A surface of loops and charged side chains, with only scattered hydrophobic groups, is hard to bind: each polar group that is covered must trade water for a suitable partner. This site on 8-oxo-dGTP diphosphatase from Bacillota posed that problem. All structures and binding effects described here were computed, and none was measured.

Target: MKLVAAAIIISHGKVLIAQRAQGLRLAGKWEFPGGKVEPGETPEECLKREIREELGIEIAVDGFFGESVYHYDIGPIRLLAYKASWTGGDLRLTEHEQIKWVKPEELDDYDFSPADLPFIEKLKKEAL

Starting minibinder, 70 residues: MLTDEELEDLHERMFKLIRRELRRRGGGRIRAELAEFGAAYEVFRALNIRSRAAFLRFFREQYRLLVLRQ

Here is the predicted structure of the unmutated complex.
Amino acid sequence: MKLVAAAIIISHGKVLIAQRAQGLRLAGKWEFPGGKVEPGETPEECLKREIREELGIEIAVDGFFGESVYHYDIGPIRLLAYKASWTGGDLRLTEHEQIKWVKPEELDDYDFSPADLPFIEKLKKEAL
Amino acid sequence: MLTDEELEDLHERMFKLIRRELRRRGGGRIRAELAEFGAAYEVFRALNIRSRAAFLRFFREQYRLLVLRQ
């Protein structure tokens, strides 16, 4: 089972969401940014690496938020979500089509990839 | 013979490598070039040739076209 980490980056009551690039599977779907956990790294290490690569910023991982197991046609994934804070660097768009800061109540306006959907419901119920 | 999951993993790895090389090279329209790679990958995948060697030949051609501009 593929292990994937996602960062729920929170700033001023909003969360950062990202639209998958043209050229990748699920192109155009929205997601919480992150990536595949590599052999020998923790999910936290994975997130710091992936967020630096994809968004150009440094994050602190603040805690485990939840997990989602989803069965795509190419295979199952286990998605581990962590709350995170922006601690440095300049946010830049390098891989994704778009990035947006959104309020939890606005999340339903976006077409999220299926594995991310459980986190949407949880965020809508929680104060940021 | 590559499974669907293995082929997609190779695709994602090569996407990231091409992106990195395009950024290192500078210039151009990186998002458009990555979209071209994605479209070419879909054509390759539709051929249903599930060998690692065939994928590597596909990748080398894409690298030549997009990164080296040959």
């Amino acid at each position: 089972m593929k292990l994937v980490a996602a960062a729920i980056i929170i700033s001023h009551g909003k969360v950062l969401i990202a639209q998958r690039a043209q050229g990748l599977r699920l192109a155009g779907k929205w997601e919480f940014p992150g990536g595949k956990v590599e052999p020998g790294e923790t999910p936290e290490e994975c997130l710091k690496r992936e967020i630096r690569e994809e968004l150009g910023i440094e994050i602190a991982v603040d805690g485990f938020f939840g997990e989602s197991v989803y069965h795509y046609d190419i295979g199952p994934i286990r998605l581990l979500a962590y709350k995170a804070s922006w601690t440095g660097g300049d946010l830049r768009l390098t891989e994704h089509e778009q990035i947006k800061w959104v309020k939890p109540e606005e999340l339903d306006d976006y077409d999220f990839s299926p594995a991310d959907l459980p986190f949407i419901e949880k965020l809508k119920k929680e104060a940021l | 013979m590559l499974t669907d999951e293995e082929l997609e993993d190779l695709h994602e790895r090569m996407f990231k490598l091409i992106r990195r090389e395009l950024r290192r090279r500078g210039g151009g329209r990186i998002r458009a070039e990555l979209a071209e790679f994605g479209a070419a990958y879909e054509v390759f995948r539709a051929l249903n040739i599930r060998s690692r060697a065939a994928f590597l030949r596909f990748f080398r051609e894409q690298y030549r076209l997009l990164v080296l501009r040959q």

## Mutant 1: positions 8 and 37

The starting design, the first parent, had no reliable pose, so its contacts were unknown. Changing binder Glu8 to His in helix 1 and Phe37 to Leu in helix 2 weakened predicted binding. No clear pose emerged to explain why.

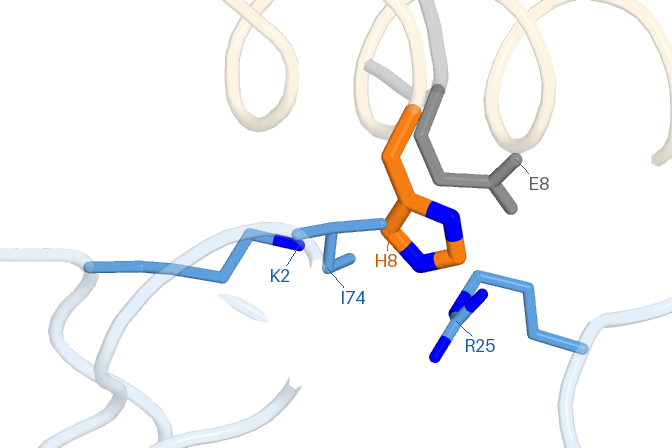
Glu8 to His, with the old side chain gray, the new one orange, and target Lys2, Arg25 and Ile74 blue. The close-ups each come from a single predicted structure, whose polar contacts are dashed; the text follows the consensus of the predictions, so the two can differ.

## Mutant 2: positions 15 and 31

Phe15 to Pro in helix 1 came with Arg31 to Gly in helix 2. Predicted affinity decreased. The pose remained uncertain, but proline and glycine both tend to destabilize helices, which may have contributed.

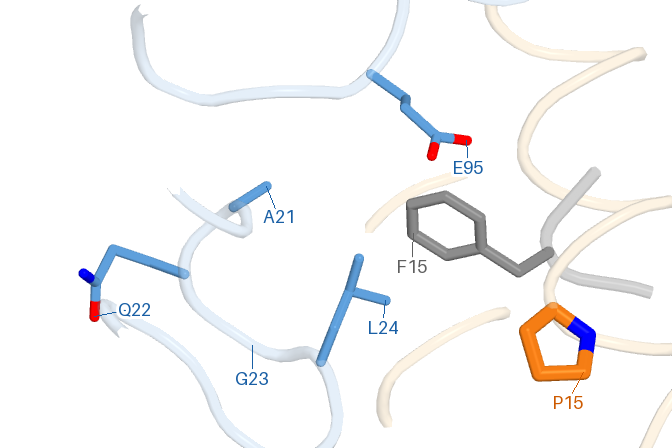
Phe15 to Pro, with target Ala21 through Leu24 and Glu95.

## Mutant 3: positions 11 and 16

His11 to Leu and Lys16 to Tyr made helix 1 more hydrophobic. Predicted binding was weaker, with no dependable contacts to implicate either change.

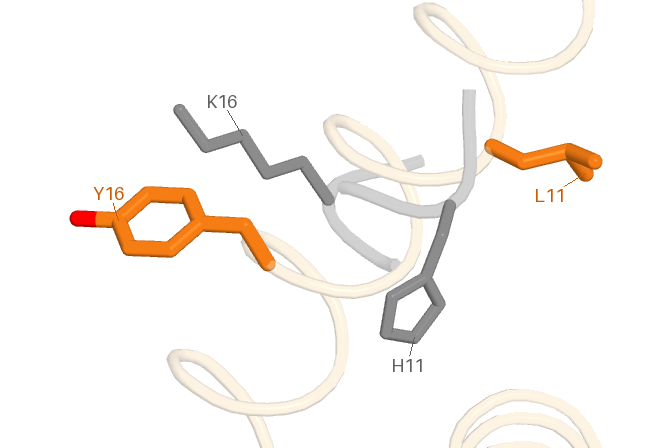
His11 to Leu and Lys16 to Tyr, with the old binder laid onto the new pose and no target residue close enough to draw.

## Mutant 4: positions 8 and 15

Glu8 to Asp shortened an acid in helix 1, and Phe15 to His introduced a smaller, polar ring. The pair lowered predicted affinity and left the binder's placement unresolved.

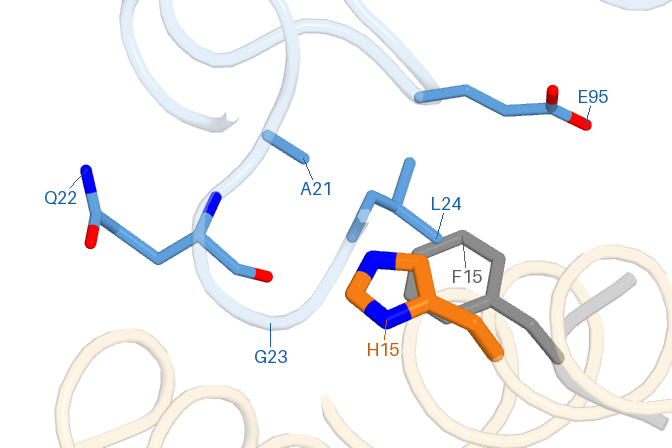
Phe15 to His, with target Ala21 through Leu24 and Glu95.

## Mutant 5: position 38

Gly38 to Tyr added a bulky ring to helix 2. Predicted binding weakened. Crowding was possible, but there was no trustworthy pose to confirm it.

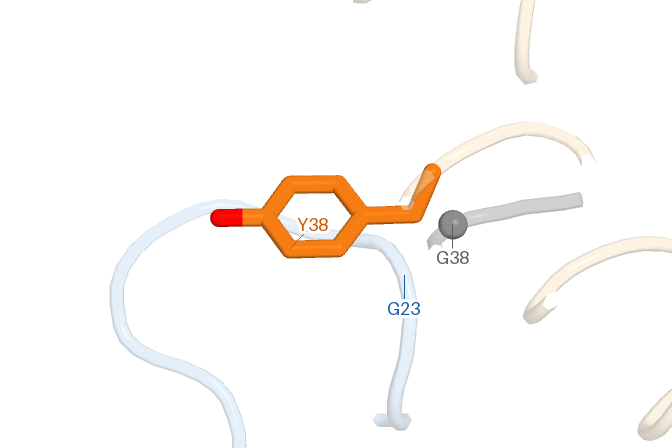
Gly38 to Tyr, with target Gly23.

## Mutant 6: positions 12 and 19

Glu12 to Gln and Arg19 to His removed opposite charges from helix 1. Predicted affinity was essentially unchanged, and the parent stayed. Contacts did emerge: Gln12 hydrogen-bonded to target Lys2, while His19 bonded to the backbone of target Thr94 and lay against Glu95. A defined pose alone was evidently not enough.

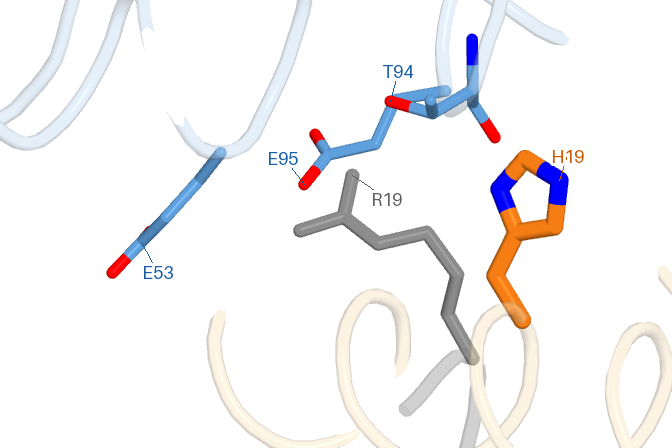
Arg19 to His, with target Glu53, Thr94 and Glu95.

## Mutant 7: position 14

Met14 to Ala trimmed a side chain in helix 1. Predicted binding held level, and the change was dropped. Ala14 made no persistent target contact, suggesting that the position mattered little to the interface.

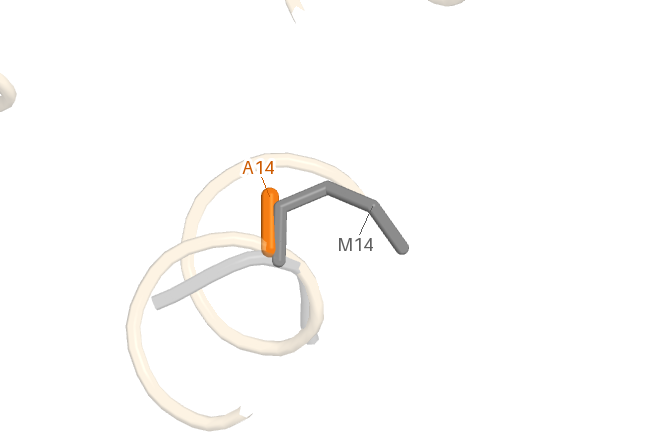
Met14 to Ala, with no target residue close enough to draw.

## Mutant 8: positions 11 and 15

His11 to Thr and Phe15 to Gln replaced rings on successive turns of helix 1. Predicted affinity fell, and without a settled pose the cause stayed unclear.

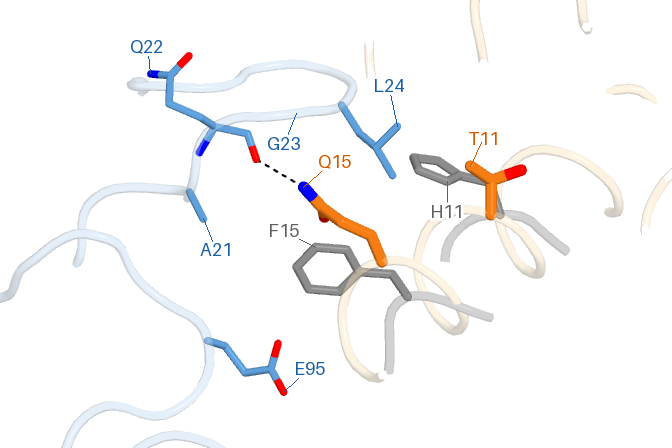
His11 to Thr and Phe15 to Gln, with target Ala21 through Leu24 and Glu95.

## Mutant 9: positions 19 and 23

In helix 1, Arg19 to Lys kept a positive charge and Arg23 to Asn removed one. Predicted binding was about the same and the pose still undetermined, so the starting design remained the parent.

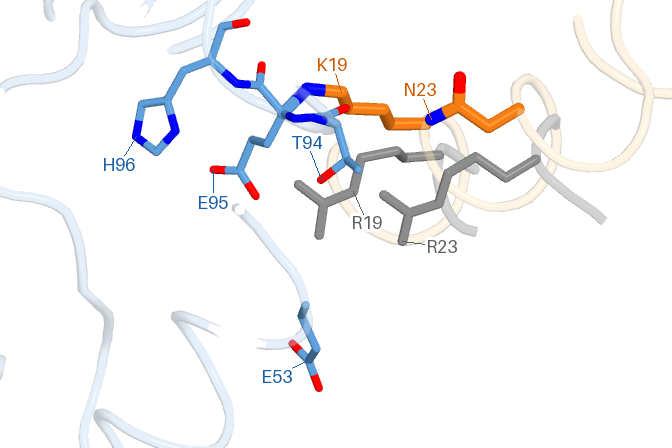
Arg19 to Lys and Arg23 to Asn, with target Glu53, Thr94, Glu95 and His96.

## Mutant 10: position 45

Arg45 to Phe exchanged a charge in helix 2 for a nonpolar ring. Predicted affinity increased, and this mutant became the parent. The binder now had a defined pose, in which Phe45 grazed target Ile74. So light a contact hardly explained the gain, and removing the arginine may also have mattered.

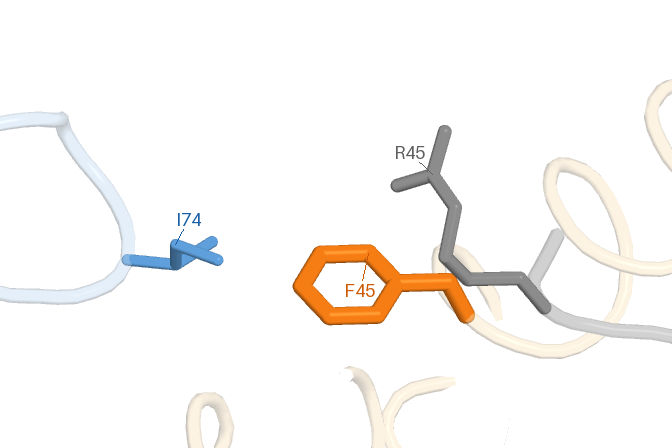
Arg45 to Phe, with target Ile74.

## Mutant 11: positions 11 and 12

His11 to Phe was paired with Glu12 to Tyr. In the parent, His11 hydrogen-bonded to the backbone of target Gly23 and rested on Leu24, while Glu12 formed a salt bridge with target Lys2. Predicted binding was far weaker, and the pose was lost. Phenylalanine cannot make that hydrogen bond, nor tyrosine that salt bridge, so either change could have been responsible.

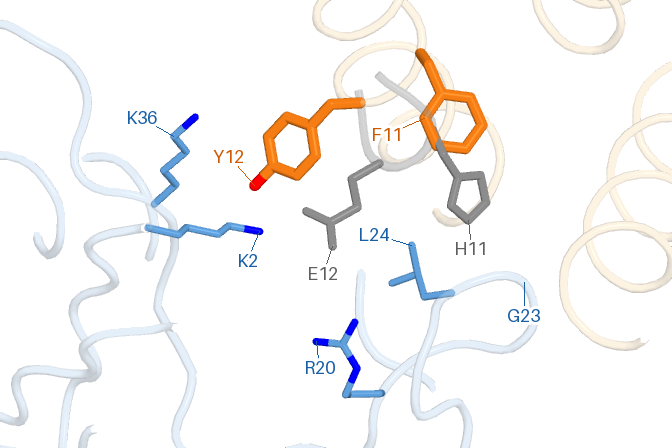
His11 to Phe and Glu12 to Tyr, laid onto the parent's pose, with target Lys2, Arg20, Gly23, Leu24 and Lys36.

## Mutant 12: position 11

His11 to Thr, made alone, removed the ring that touched target Gly23 and Leu24. Predicted affinity dropped sharply, and the binder could no longer be placed reliably. Threonine can donate a hydrogen bond, but it was probably too short to reach the loop, and its branched side chain suits helices poorly.

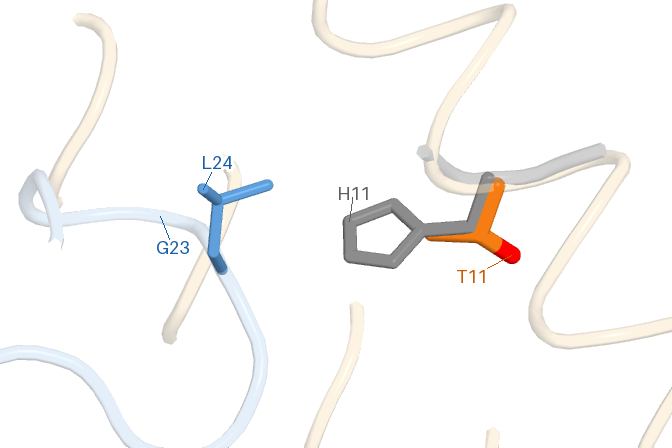
His11 to Thr, with target Gly23 and Leu24.

## Mutant 13: position 11

His11 to Tyr put a longer aromatic side chain where histidine had met target Gly23 and Leu24. Predicted binding was stronger, and the change was kept. Tyr11 preserved the bond to the Gly23 backbone, though the Leu24 contact disappeared, as did that between binder Phe15 and target Ala21. The contacts did not explain the gain; tyrosine may have presented its donor at a better distance or angle.

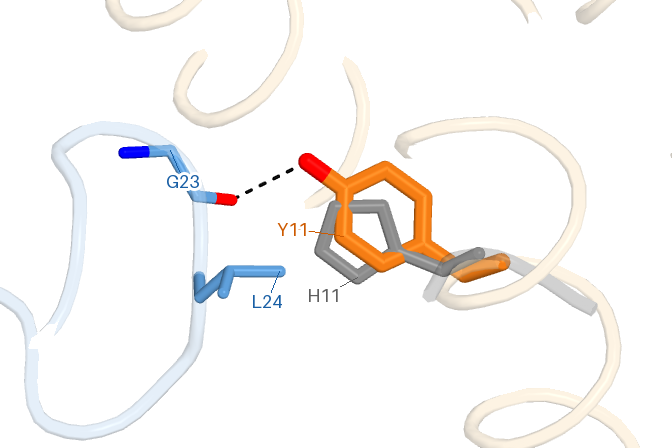
His11 to Tyr, with target Gly23 and Leu24.

## Mutant 14: positions 8 and 19

Glu8 to Asn accompanied Arg19 to Leu. Glu8 had touched target Ile74 and formed a salt bridge with Arg25. Arg19 had engaged target Glu95 through packing, a salt bridge and a backbone hydrogen bond. Predicted affinity rose, and both changes passed into the parent.

Asn8 and Leu19 kept the packing without those polar bonds. Elsewhere, salt bridges formed between binder Glu12 and target Arg20 and between binder Lys16 and target Glu50. Binder Phe15 regained target Ala21, while binder Glu5 left target Gly75. The shorter side chains may have let helix 1 settle more favorably, although neither could be credited alone.

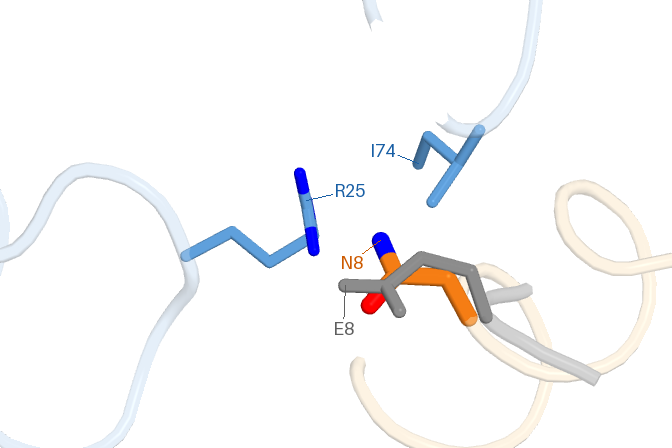
Glu8 to Asn, with target Arg25 and Ile74.

## Mutant 15: positions 9 and 11

The changes were Asp9 to His and Tyr11 to Arg. Asp9, in helix 1, had formed salt bridges with target Lys2 and Lys36, and Tyr11 had lain against target Gly23, bonding to its backbone. Predicted binding became much weaker, with no credible pose. Removing an acid and adding a base near a positively charged patch probably hurt, as might losing the tyrosine ring.

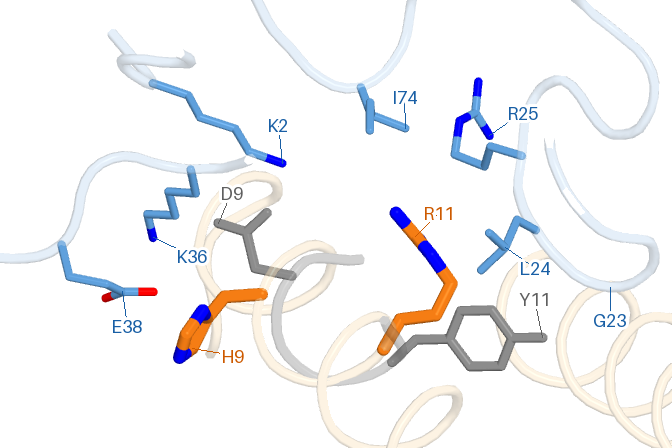
Asp9 to His and Tyr11 to Arg, laid onto the parent's pose, with target residues including Lys2, Gly23, Arg25 and Lys36.

## Mutant 16: positions 15 and 19

Phe15 to Tyr and Leu19 to Phe enlarged both side chains. Phe15 had covered the target loop from Ala21 through Leu24, and Leu19 had touched target Glu95. Predicted affinity decreased, so the parent was retained.

Tyr15 hydrogen-bonded to the backbone of target Gln22 and touched Gly23 and Leu24. Phe19 met target Thr94 and Glu95, but binder Arg23 lost its packing and backbone bond to Thr94. The larger ring at 19 may have displaced that arginine.

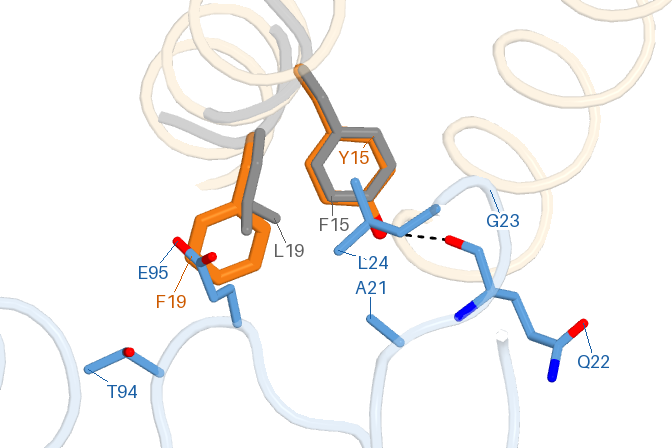
Phe15 to Tyr and Leu19 to Phe, with target Ala21 through Leu24, Thr94 and Glu95.

## Mutant 17: positions 15 and 37

Phe15 to His was combined with Phe37 to Leu. Phe15 had lain along target Ala21 through Leu24, whereas Phe37 had no lasting target contact. Predicted binding strengthened, and both changes were kept.

His15 bonded to the backbone of target Gln22 and touched Gly23 and Leu24, while Leu37 made no steady contact. Binder Arg23 gained a bond to the backbone of target His96, and binder Arg31 and Leu34 reached Gln22, although the bridge from Lys16 to target Glu50 disappeared. Smaller side chains may have let helix 2 approach the loop. Each change had earlier appeared in a mutant with weaker predicted binding, so the parent or the accompanying change probably mattered.

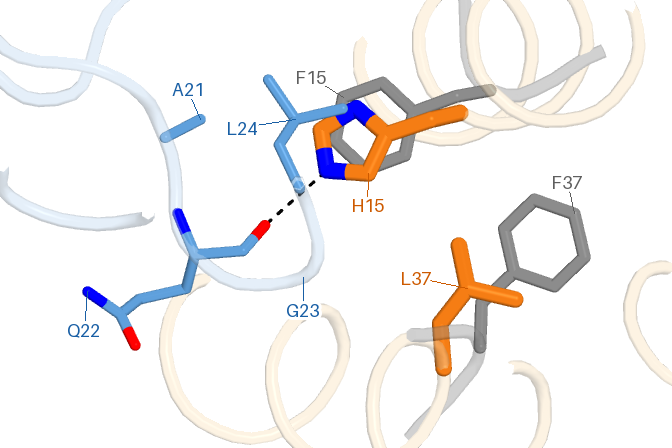
Phe15 to His and Phe37 to Leu, with target Ala21 through Leu24.

## The resulting design

Mutant 17 was the best design, with far stronger predicted binding than the start and a confidently modelled interface. It carried Glu8 to Asn, His11 to Tyr, Phe15 to His, Arg19 to Leu, Phe37 to Leu and Arg45 to Phe.

Sequence: MLTDEELNDLYERMHKLILRELRRRGGGRIRAELAELGAAYEVFFALNIRSRAAFLRFFREQYRLLVLRQ

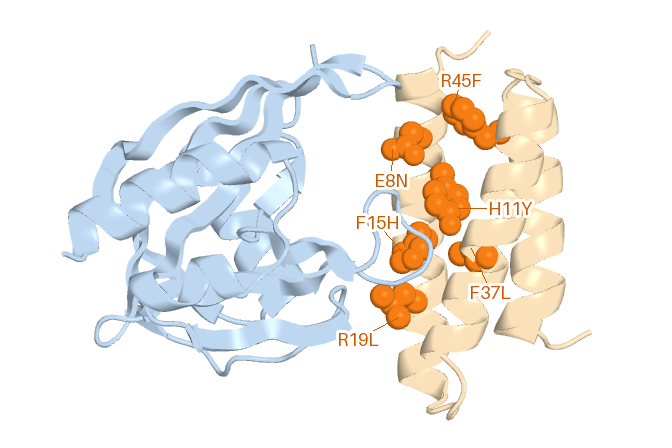
The whole complex, with the target pale blue, the binder pale orange and side chains that differ from the start as orange spheres.

## What the predictions favored

Helix 1 carried most of the interface. The predictions favored aromatic hydrogen-bond donors facing the target's loop backbone, with Tyr11 at Gly23 and His15 at Gln22. They also favored keeping charges matched: binder Asp9 paired with target Lys2 and Lys36, and Glu12 with Lys2 and Arg20. Further along, binder Lys16 and Arg20 paired with target Glu95, and binder Arg23 bonded to the backbone of Leu93, Thr94 and His96. Binder Arg13 sat near target Lys36, a possible repulsion left untested.

Modest neutral side chains were preferred at binder positions 8 and 19, at least together. Helix 2 contributed a nonpolar Phe45 beside target Ile74, Leu34 against Gln22, and Arg31 paired with Glu97.

The predictions argued most directly against threonine at binder position 11 and, in the starting design, tyrosine at 38. Evidence from paired changes also disfavored Phe, Leu or Arg at 11, rings replacing the acids at 9 or 12, proline at 15 with glycine at 31, and added bulk at 15 and 19.